The target was a Suppressor of fused-like domain-containing protein from Pseudomonadota.

Target sequence: MGAKTWMLAILEADAREVLAARPMLDRDAAARLAAELFPHEAQQALGDADLSSTNPPDEYLHIGCFPGVSIVAAIDFALDRPSELPPHFLQVAGSRTVVLHAMHSVVDWFAFAVWRDGKLERSLSLAPDNGIVENIGPPMAFELPFWNGEHPAVDPEDDDEDEPPYPFPFHPLELGEAALSEFFGYQLEGIFDATLLDPETVPLARYERIK

Starting nanobody, numbered in sequence along the chain: EVQLLESGGGLVQAGDSLRLSCAASGRSFFLFWMGWFRQAPGKEREFVAAIIWGIGKTYYADSVKGRFTISRDNAKNTVYLQMNSLKPEDTAIYYCAAKYLEDDEEDFEWENFKYWGQGTQVTVSS

Predicted structure:
């Protein structure tokens, strides 16, 4: 509905476990990571955001650093082809696992990608008006029920034969929410689920970007 | 590098039509607002039309509604402005512009657009 993300996670641990434990934000690590990822900018620290806010506009940057988990929200990660992620970001991550998650409710676009040990293992990007923009590697297990049609985008009882059929067996944002749950243990929108982390409880350091 | 290059301007008579083109390059514009602005001598740039590239939804200034049509061609990576029933008041330099689709707010202040073309002159004589 209104859900938007553009974030990159750099992982040495299971983010679901780390984030659910209500970890302390390491502000010094966040500032160092900001400088490493964006070395041609300066960053001015502001008040905090939280994990529900991973879609900052171009002027801002949200970063959380926790034990074995770093989350970086920047418009730079709103990539319609995740395989085109600038190599610098992967170089900073080194051998750590990298997950990109981006979605945009205005265009019903979802994209995600996973690099392990610097190698791209999965990339998906799709929107109904553009089709499958990128599809590299085999689907991950959490994707399979969606590709198998278990989460139809259009209610079969309301199917309108006068409109073109929906191009996917699921709504891209529903898969995007499933990806947030799979990798990070939370959702932004959907039916309340008490087993999921409330992202508003996880602080992110917020910076103004000085370009 | 991102570039926007306008073309199609010229001198026409009132009532005539013109089509402006904006060739975009250097990146994907799928997640962008694309817009046309114009600037008459001694005036600020004013909004003319905008389109959300990814879904093709269009927006118009009241002064051009019904006369101008914005569109885009994915294969040519080009945005167009079809201008019909031109009036002397339409005389201006026309600029193609782009900004990130950060949210769905209809904010067409020229200061919020990140990329700009060099402009193309449209002159409508009476």
């Amino acid at each position: 509905m209104g859900a938007k993300t553009w974030m990159l996670a750099i992982l040495e641990a299971d983010a679901r476990e780390v984030l659910a434990a209500r970890p302390m934000l390491d502000r010094d690590a966040a500032a160092r990571l900001a400088a490493e990822l964006f070395p041609h900018e300066a960053q001015q620290a502001l008040g905090d955001a939280d994990l529900s806010s991973t879609n900052p506009p171009d002027e801002y940057l949200h970063i959380g650093c926790f034990p074995g988990v770093s989350i970086v929200a920047a418009i730079d990660f709103a990539l319609d082809r995740p395989s085109e992620l600038p190599p610098h970001f992967l170089q900073v991550a080194g051998s750590r696992t990298v997950v990109l998650h981006a979605m945009h409710s205005v265009v019903d676009w979802f994209a995600f990608a996973v690099w392990r040990d610097g190698k791209l293992e999965r990339s998906l990007s799709l929107a109904p008006d553009n089709g499958i923009v990128e599809n590299i590697g085999p689907p991950m297990a959490f994707e399979l029920p969606f590709w198998n049609g278990e989460h139809p985008a259009v209610d079969p009882e309301d199917d309108d034969e006068d409109e073109p059929p929906y191009p996917f067996p699921f709504h891209p944002l529903e898969l995007g929410e499933a990806a947030l749950s799979e990798f990070f243990g939370y959702q932004l929108e959907g039916i309340f689920d008490a087993t999921l982390l409330d992202p508003e409880t996880v602080p992110l350091a917020r910076y103004e970007r000085i370009k | 590098e991102v570039q926007l290059l306008e073309s199609g301007g010229g001198l026409v008579q009132a009532g005539d039509s013109l089509r402006l083109s904006c060739a975009a390059s250097g990146r994907s514009f799928f997640l962008f607002w694309m817009g046309w602005f114009r600037q008459a001598p001694g005036k600020e740039r004013e909004f003319v039309a905008a389109i959300i590239w990814g879904i093709g939804k269009t927006y118009y200034a009241d002064s051009v509604k019904g006369r101008f049509t914005i569109s885009r061609d994915n294969a040519k990576n080009t945005v167009y402005l079809q201008m019909n029933s031109l009036k002397p008041e339409d005389t201006a330099i026309y600029y193609c512009a782009a900004k990130y689709l950060e949210d769905d707010e209809e904010d067409f202040e020229w200061e919020n657009f990140k990329y700009w073309g060099q402009g193309t002159q449209v002159t409508v004589s009476s």

Every structure and every binding outcome described here was computed, not measured in a laboratory.

Computationally, the binder carrying Y100R and D103N bound unfavorably compared with the template, the starting nanobody. Both positions sit in CDR3. Y100 had lain against the target's D58 and I75; R100 kept only I75. N103, like D103 before it, made just slight contact with the target's K4. The loss of Y100's aromatic ring probably mattered, although the paired mutations cannot be separated. The template stayed as it was.

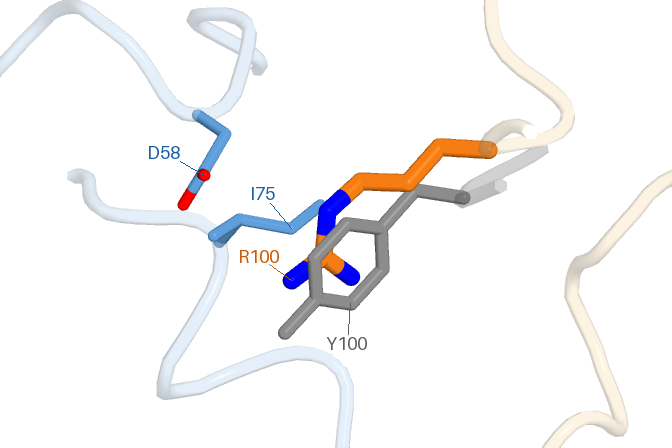
Close-up of Y100R, with the old side chain in gray, the new one in orange and target residues D58 and I75 in blue. Throughout, dashed lines are the polar contacts of just the one model drawn; the text goes by what most predictions agree on, which may be fewer bonds.

Checked F30I and E102Y in silico; the pair looked like a wash. In CDR1, F30 had covered the target's V107, W109 and N130, while I30 touched D80 and N130. In CDR3, E102 had rested on P57 and I75 and hydrogen-bonded to the backbone of D58, with the like-charged E59 nearby. Y102 kept the bond and P57, and exchanged I75 for W6. New contacts plausibly offset lost ones. Neither mutation was carried forward.

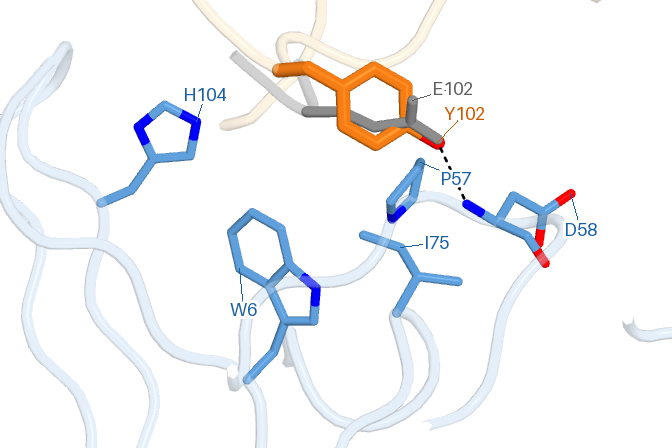
Close-up of E102Y beside target residues W6, P57, D58, I75 and H104.

G54R and I55Y, applied together to the template, yielded a far looser predicted binder of the target. These neighbors are in CDR2. G54 had only grazed the target's D129 and N130, and I55 had lain against V107. For the mutant, the model gave no placement firm enough to read contacts from. Two much bulkier side chains next to each other may have been hard to accommodate, but that is an inference from size alone. The mutant was set aside.

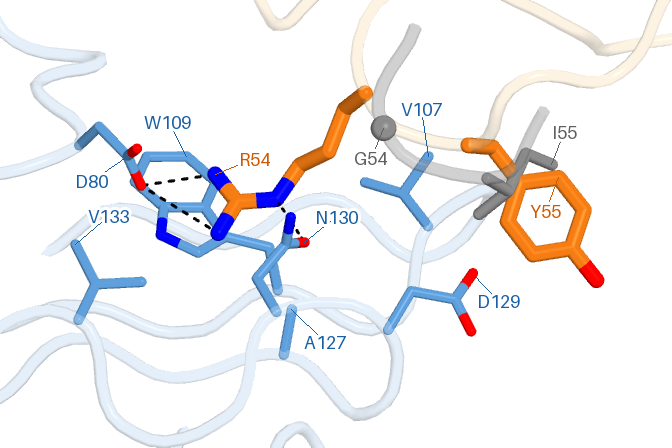
Close-up of G54R and I55Y, with target residues D80, V107, W109, A127, D129, N130 and V133.

I52N and L101M were together predicted to be detrimental to binding the target, relative to the template. I52, in CDR2, had lightly touched the target's V106 and V107; N52 had no lasting contact. L101, in CDR3, had covered H104 and V106 while its backbone hydrogen-bonded to H104. M101 still covered H104, but met V107 instead of V106, and the backbone bond was gone. That lost bond may have contributed, as may N52's greater polarity. The template was unchanged.

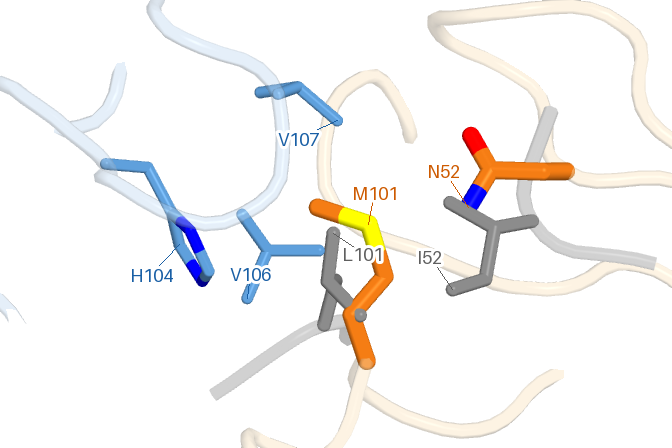
Close-up of L101M and I52N, with target residues H104, V106 and V107.

Computationally, the binder carrying L101S bound far less favorably than the template. This mutation stood alone, so the predicted loss belonged to position 101. L101 had given the target a nonpolar side chain against H104 and V106, plus its backbone bond to H104. No dependable contacts could be read for S101. Serine is smaller and more polar, which probably suited this nonpolar contact poorly. L101 was retained.

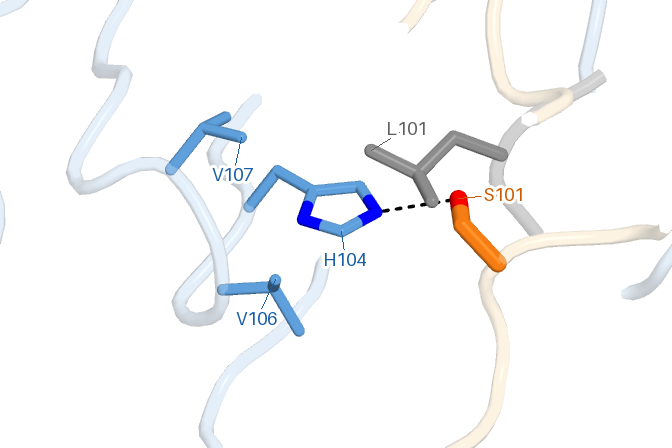
Close-up of L101S, with target residues H104, V106 and V107.

Checked L31A and D104F in silico; the pair looked like a severe binder downgrade. L31, in CDR1, had covered the target's A78, H104 and W109, whereas the small A31 only grazed H104. In CDR3, F104 still met V106, as D104 had. Y100 also moved from D58 to W6. The shrunken side chain at 31 is a likely contributor, but D104F came with it. Neither mutation was kept.

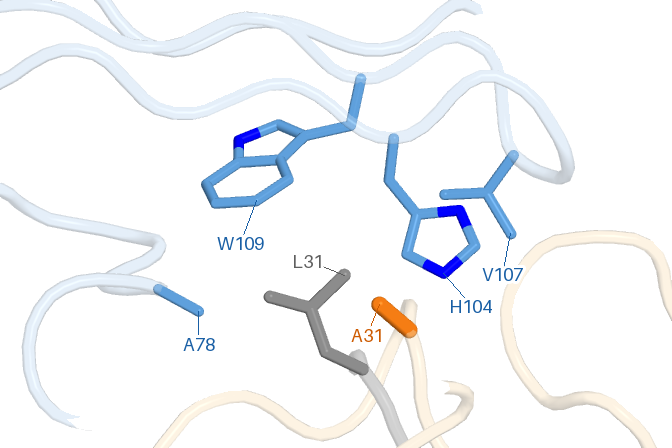
Close-up of L31A beside target residues A78, H104, V107 and W109.

S28K, applied to the template, yielded a looser predicted binder of the target. In CDR1, S28 had hydrogen-bonded to the target's D80. K28 formed salt bridges with D80 and E84, a charge match that looks attractive on paper. Elsewhere, G54's backbone gained a hydrogen bond to N130, F30 lost V107, and Y100 exchanged D58 for W6. These contacts do not clearly explain the result. S28 remained in the template.

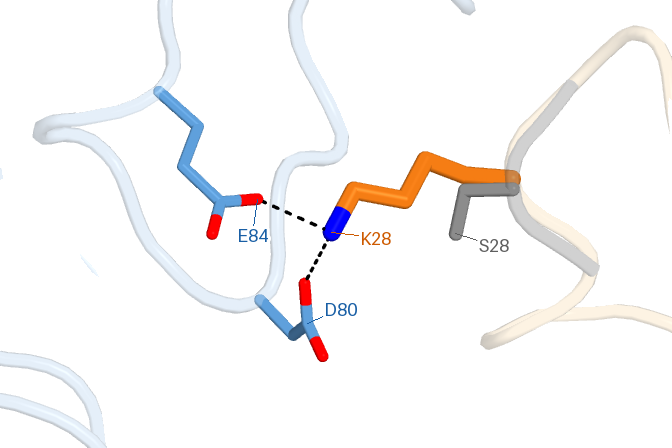
Close-up of S28K near target residues D80 and E84, with the old binder laid onto the new pose.

L31T and D104F were together predicted to be strongly detrimental to binding the target, relative to the template. T31 kept the target's H104 and W109 but lost A78; F104 again lay against V106. The binder's R27 gained contact with I75 and a hydrogen bond to its backbone, and S28 reached L79, while F30 lost V107 and Y100 lost D58. Threonine's smaller, more polar side chain may have filled L31's place poorly, though D104F could share the blame. The mutant was dropped.

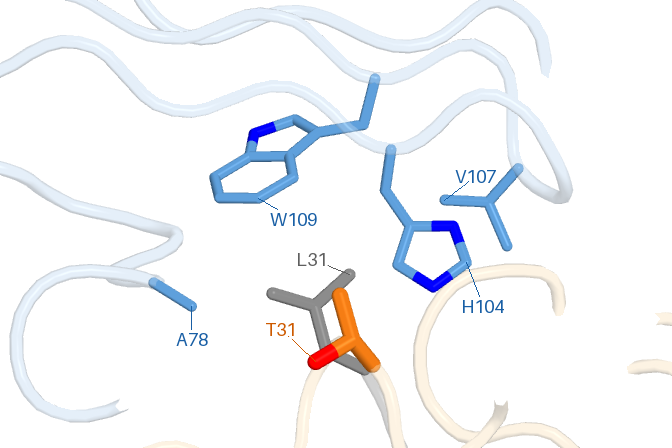
Close-up of L31T, with target residues A78, H104, V107 and W109.

Computationally, the binder carrying F30Y and D104M bound unfavorably compared with the template. Y30 kept all of F30's contacts with the target, V107, W109 and N130, and added A127. M104 met V106 just as D104 had. Nothing in these contacts accounts for the predicted loss, and the pair does not show which mutation caused it. The template carried on unaltered.

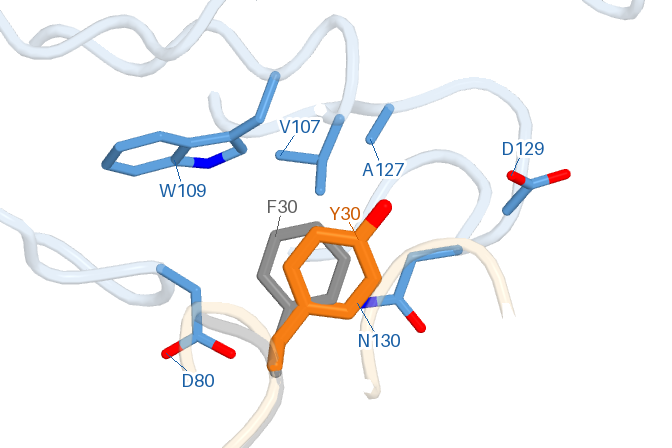
Close-up of F30Y among target residues D80, V107, W109, A127, D129 and N130.

Checked L31A and E102D in silico; the pair looked like a severe binder downgrade. A31 again only grazed the target's H104. D102 kept the negative charge of E102 but lost P57, I75 and the bond to D58's backbone, leaving a light touch on V106. F30 also lost V107, and Y100 lost D58. Both new side chains were shorter and reached less of the target, a plausible reason that cannot be divided between them. L31 and E102 stayed.

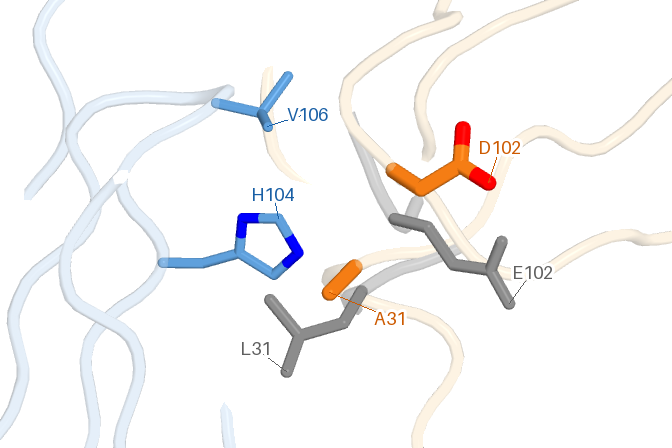
Close-up of E102D and L31A near target residues H104 and V106, with the old binder laid onto the new pose.

Y100N, applied to the template, yielded a looser predicted binder of the target. N100 only brushed the target's I75, where Y100 had rested on both I75 and D58. There were gains elsewhere: R27 formed a salt bridge with D58, and G54's backbone hydrogen-bonded to N130, although F30 lost V107. Asparagine lacks tyrosine's aromatic ring, and that lost surface probably outweighed the gains. Y100 was kept.

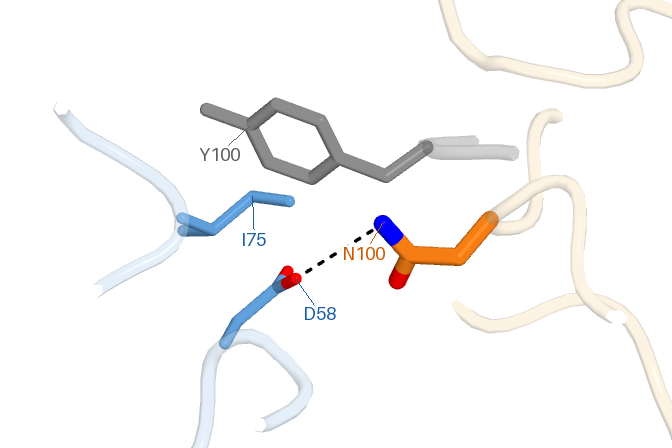
Close-up of Y100N, with target residues D58 and I75.

I55N and D103G were together predicted to be beneficial for binding the target, relative to the template. N55 still touched the target's V107 and added a hydrogen bond to the backbone of V106. G103, with no side chain, lightly touched K4, H104 and V106. Next to it, D104 gained a salt bridge with K4. The new polar and charged contacts plausibly helped, but the two mutations were not tested apart. Both were carried forward into a new template.

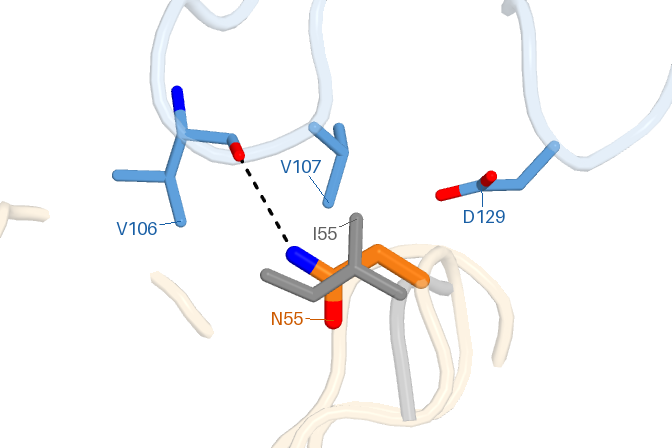
Close-up of I55N, with target residues V106, V107 and D129.

Computationally, the binder carrying G54A bound favorably compared with that template. G54 had only skimmed the target's V107, D129 and N130. A54 settled against V107, and its backbone hydrogen-bonded to N130. In exchange, F30 lost V107 and N55 lost its bond to V106's backbone. Alanine's small nonpolar side chain probably suited V107 without adding much bulk. G54A joined I55N and D103G in the template.

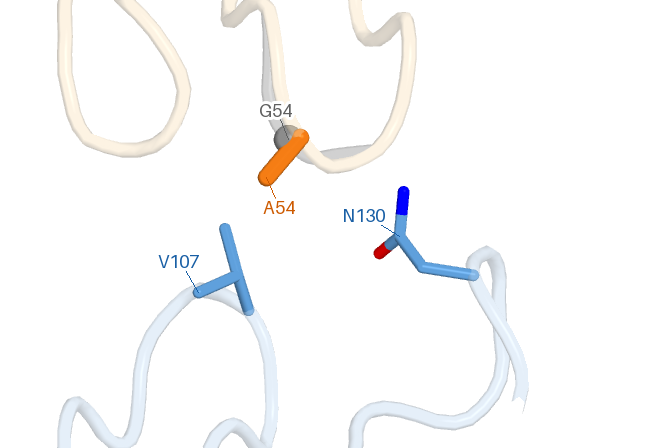
Close-up of G54A, with target residues V107 and N130.

Checked S28D in silico; it looked like a severe binder downgrade. S28's hydrogen bond to the target's D80 was gone, and D28 placed a second negative charge close to D80. L31 also lost A78. Repulsion between like charges is the likely reason. The template kept S28.

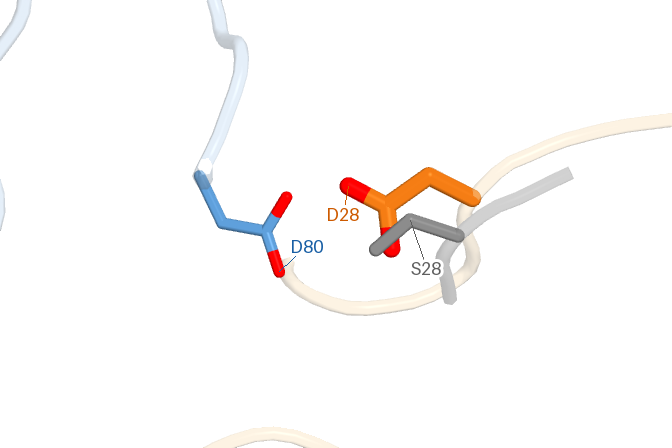
Close-up of S28D beside target residue D80.

D104L, applied to the template, yielded a far looser predicted binder of the target. D104 had formed a salt bridge with the target's K4 and a hydrogen bond to the backbone of M1; L104 lay against V106 instead. The whole pose shifted: R27 paired with D58, and L31 and Y100 reached W6, while S28 lost D80, F30 lost N130 and Y100 lost D58. Losing the negative charge opposite K4 probably hurt, though the shift blurs the cause. D104 was retained.

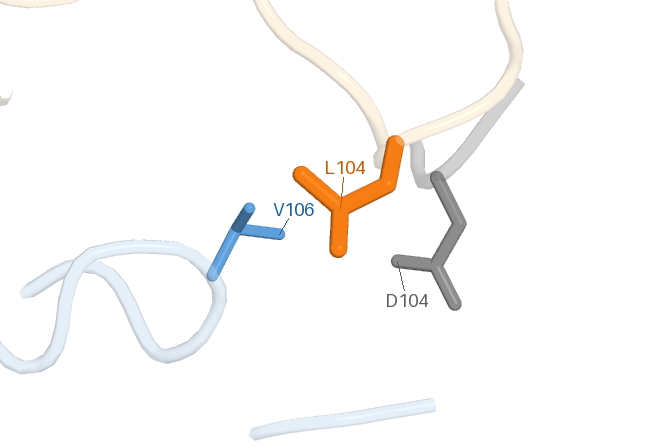
Close-up of D104L near target residue V106, with the old binder laid onto the new pose.

F30Y and G103A were together predicted to be strongly detrimental to binding the target, relative to the template. Y30 kept the target's D80 and W109 and hydrogen-bonded to N130. A103 touched only V106, and lightly. The pose shifted again, costing S28 its bond to D80, Y100 its contact with D58 and E102 its contact with P57, despite a new R27 salt bridge with D58 and new contacts to W6 from L31 and Y100. Position 30 alone does not explain the result. Neither mutation was adopted.

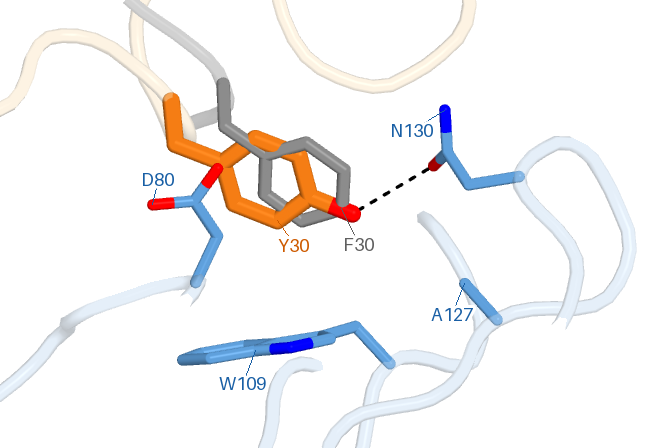
Close-up of F30Y, with target residues D80, W109, A127 and N130.

The best design therefore carried I55N, D103G and G54A, and was predicted to bind far better than the starting nanobody.

Final nanobody: EVQLLESGGGLVQAGDSLRLSCAASGRSFFLFWMGWFRQAPGKEREFVAAIIWANGKTYYADSVKGRFTISRDNAKNTVYLQMNSLKPEDTAIYYCAAKYLEGDEEDFEWENFKYWGQGTQVTVSS

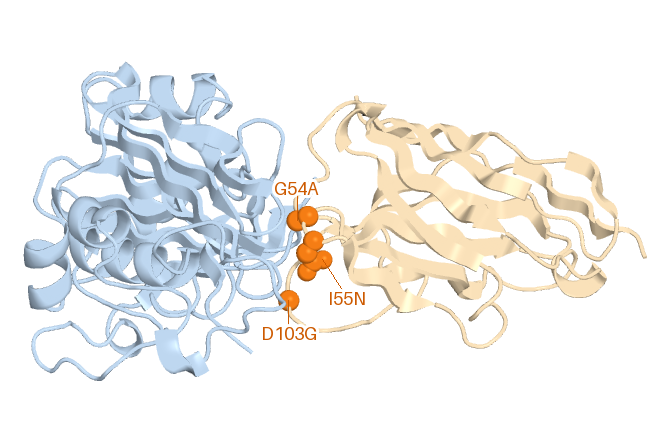
The whole final complex, with the target in pale blue, the binder in pale orange and the side chains that differ from the start as orange spheres.

For this target, the predictions favor a nonpolar leucine at 101, against H104 and V106; serine there was strongly disfavored. They also favor leucine at 31, against A78, H104 and W109, although its smaller replacements were always tested alongside another mutation. Tyrosine at 100 suits D58 and I75, and neither asparagine nor arginine replaced it well, the latter in a pair.

Charge needs care. Near D80, a small, neutral serine at 28 did best: aspartate brought repulsion, and even oppositely charged lysine was predicted to be worse. Near K4, an aspartate at 104 is favored once it forms the salt bridge. K114 also paired with D58 in the final model, but was never varied.

In CDR2, the predictions favor a small alanine at 54, and asparagine at 55 is promising, though it arrived with D103G. Large side chains at both positions together are best avoided. Position 30 remains less certain: isoleucine was tolerated alongside E102Y, while tyrosine fared worse in both of its pairings. At 102, glutamate's reach to P57, I75 and D58 looks useful, but no mutation there was tested alone.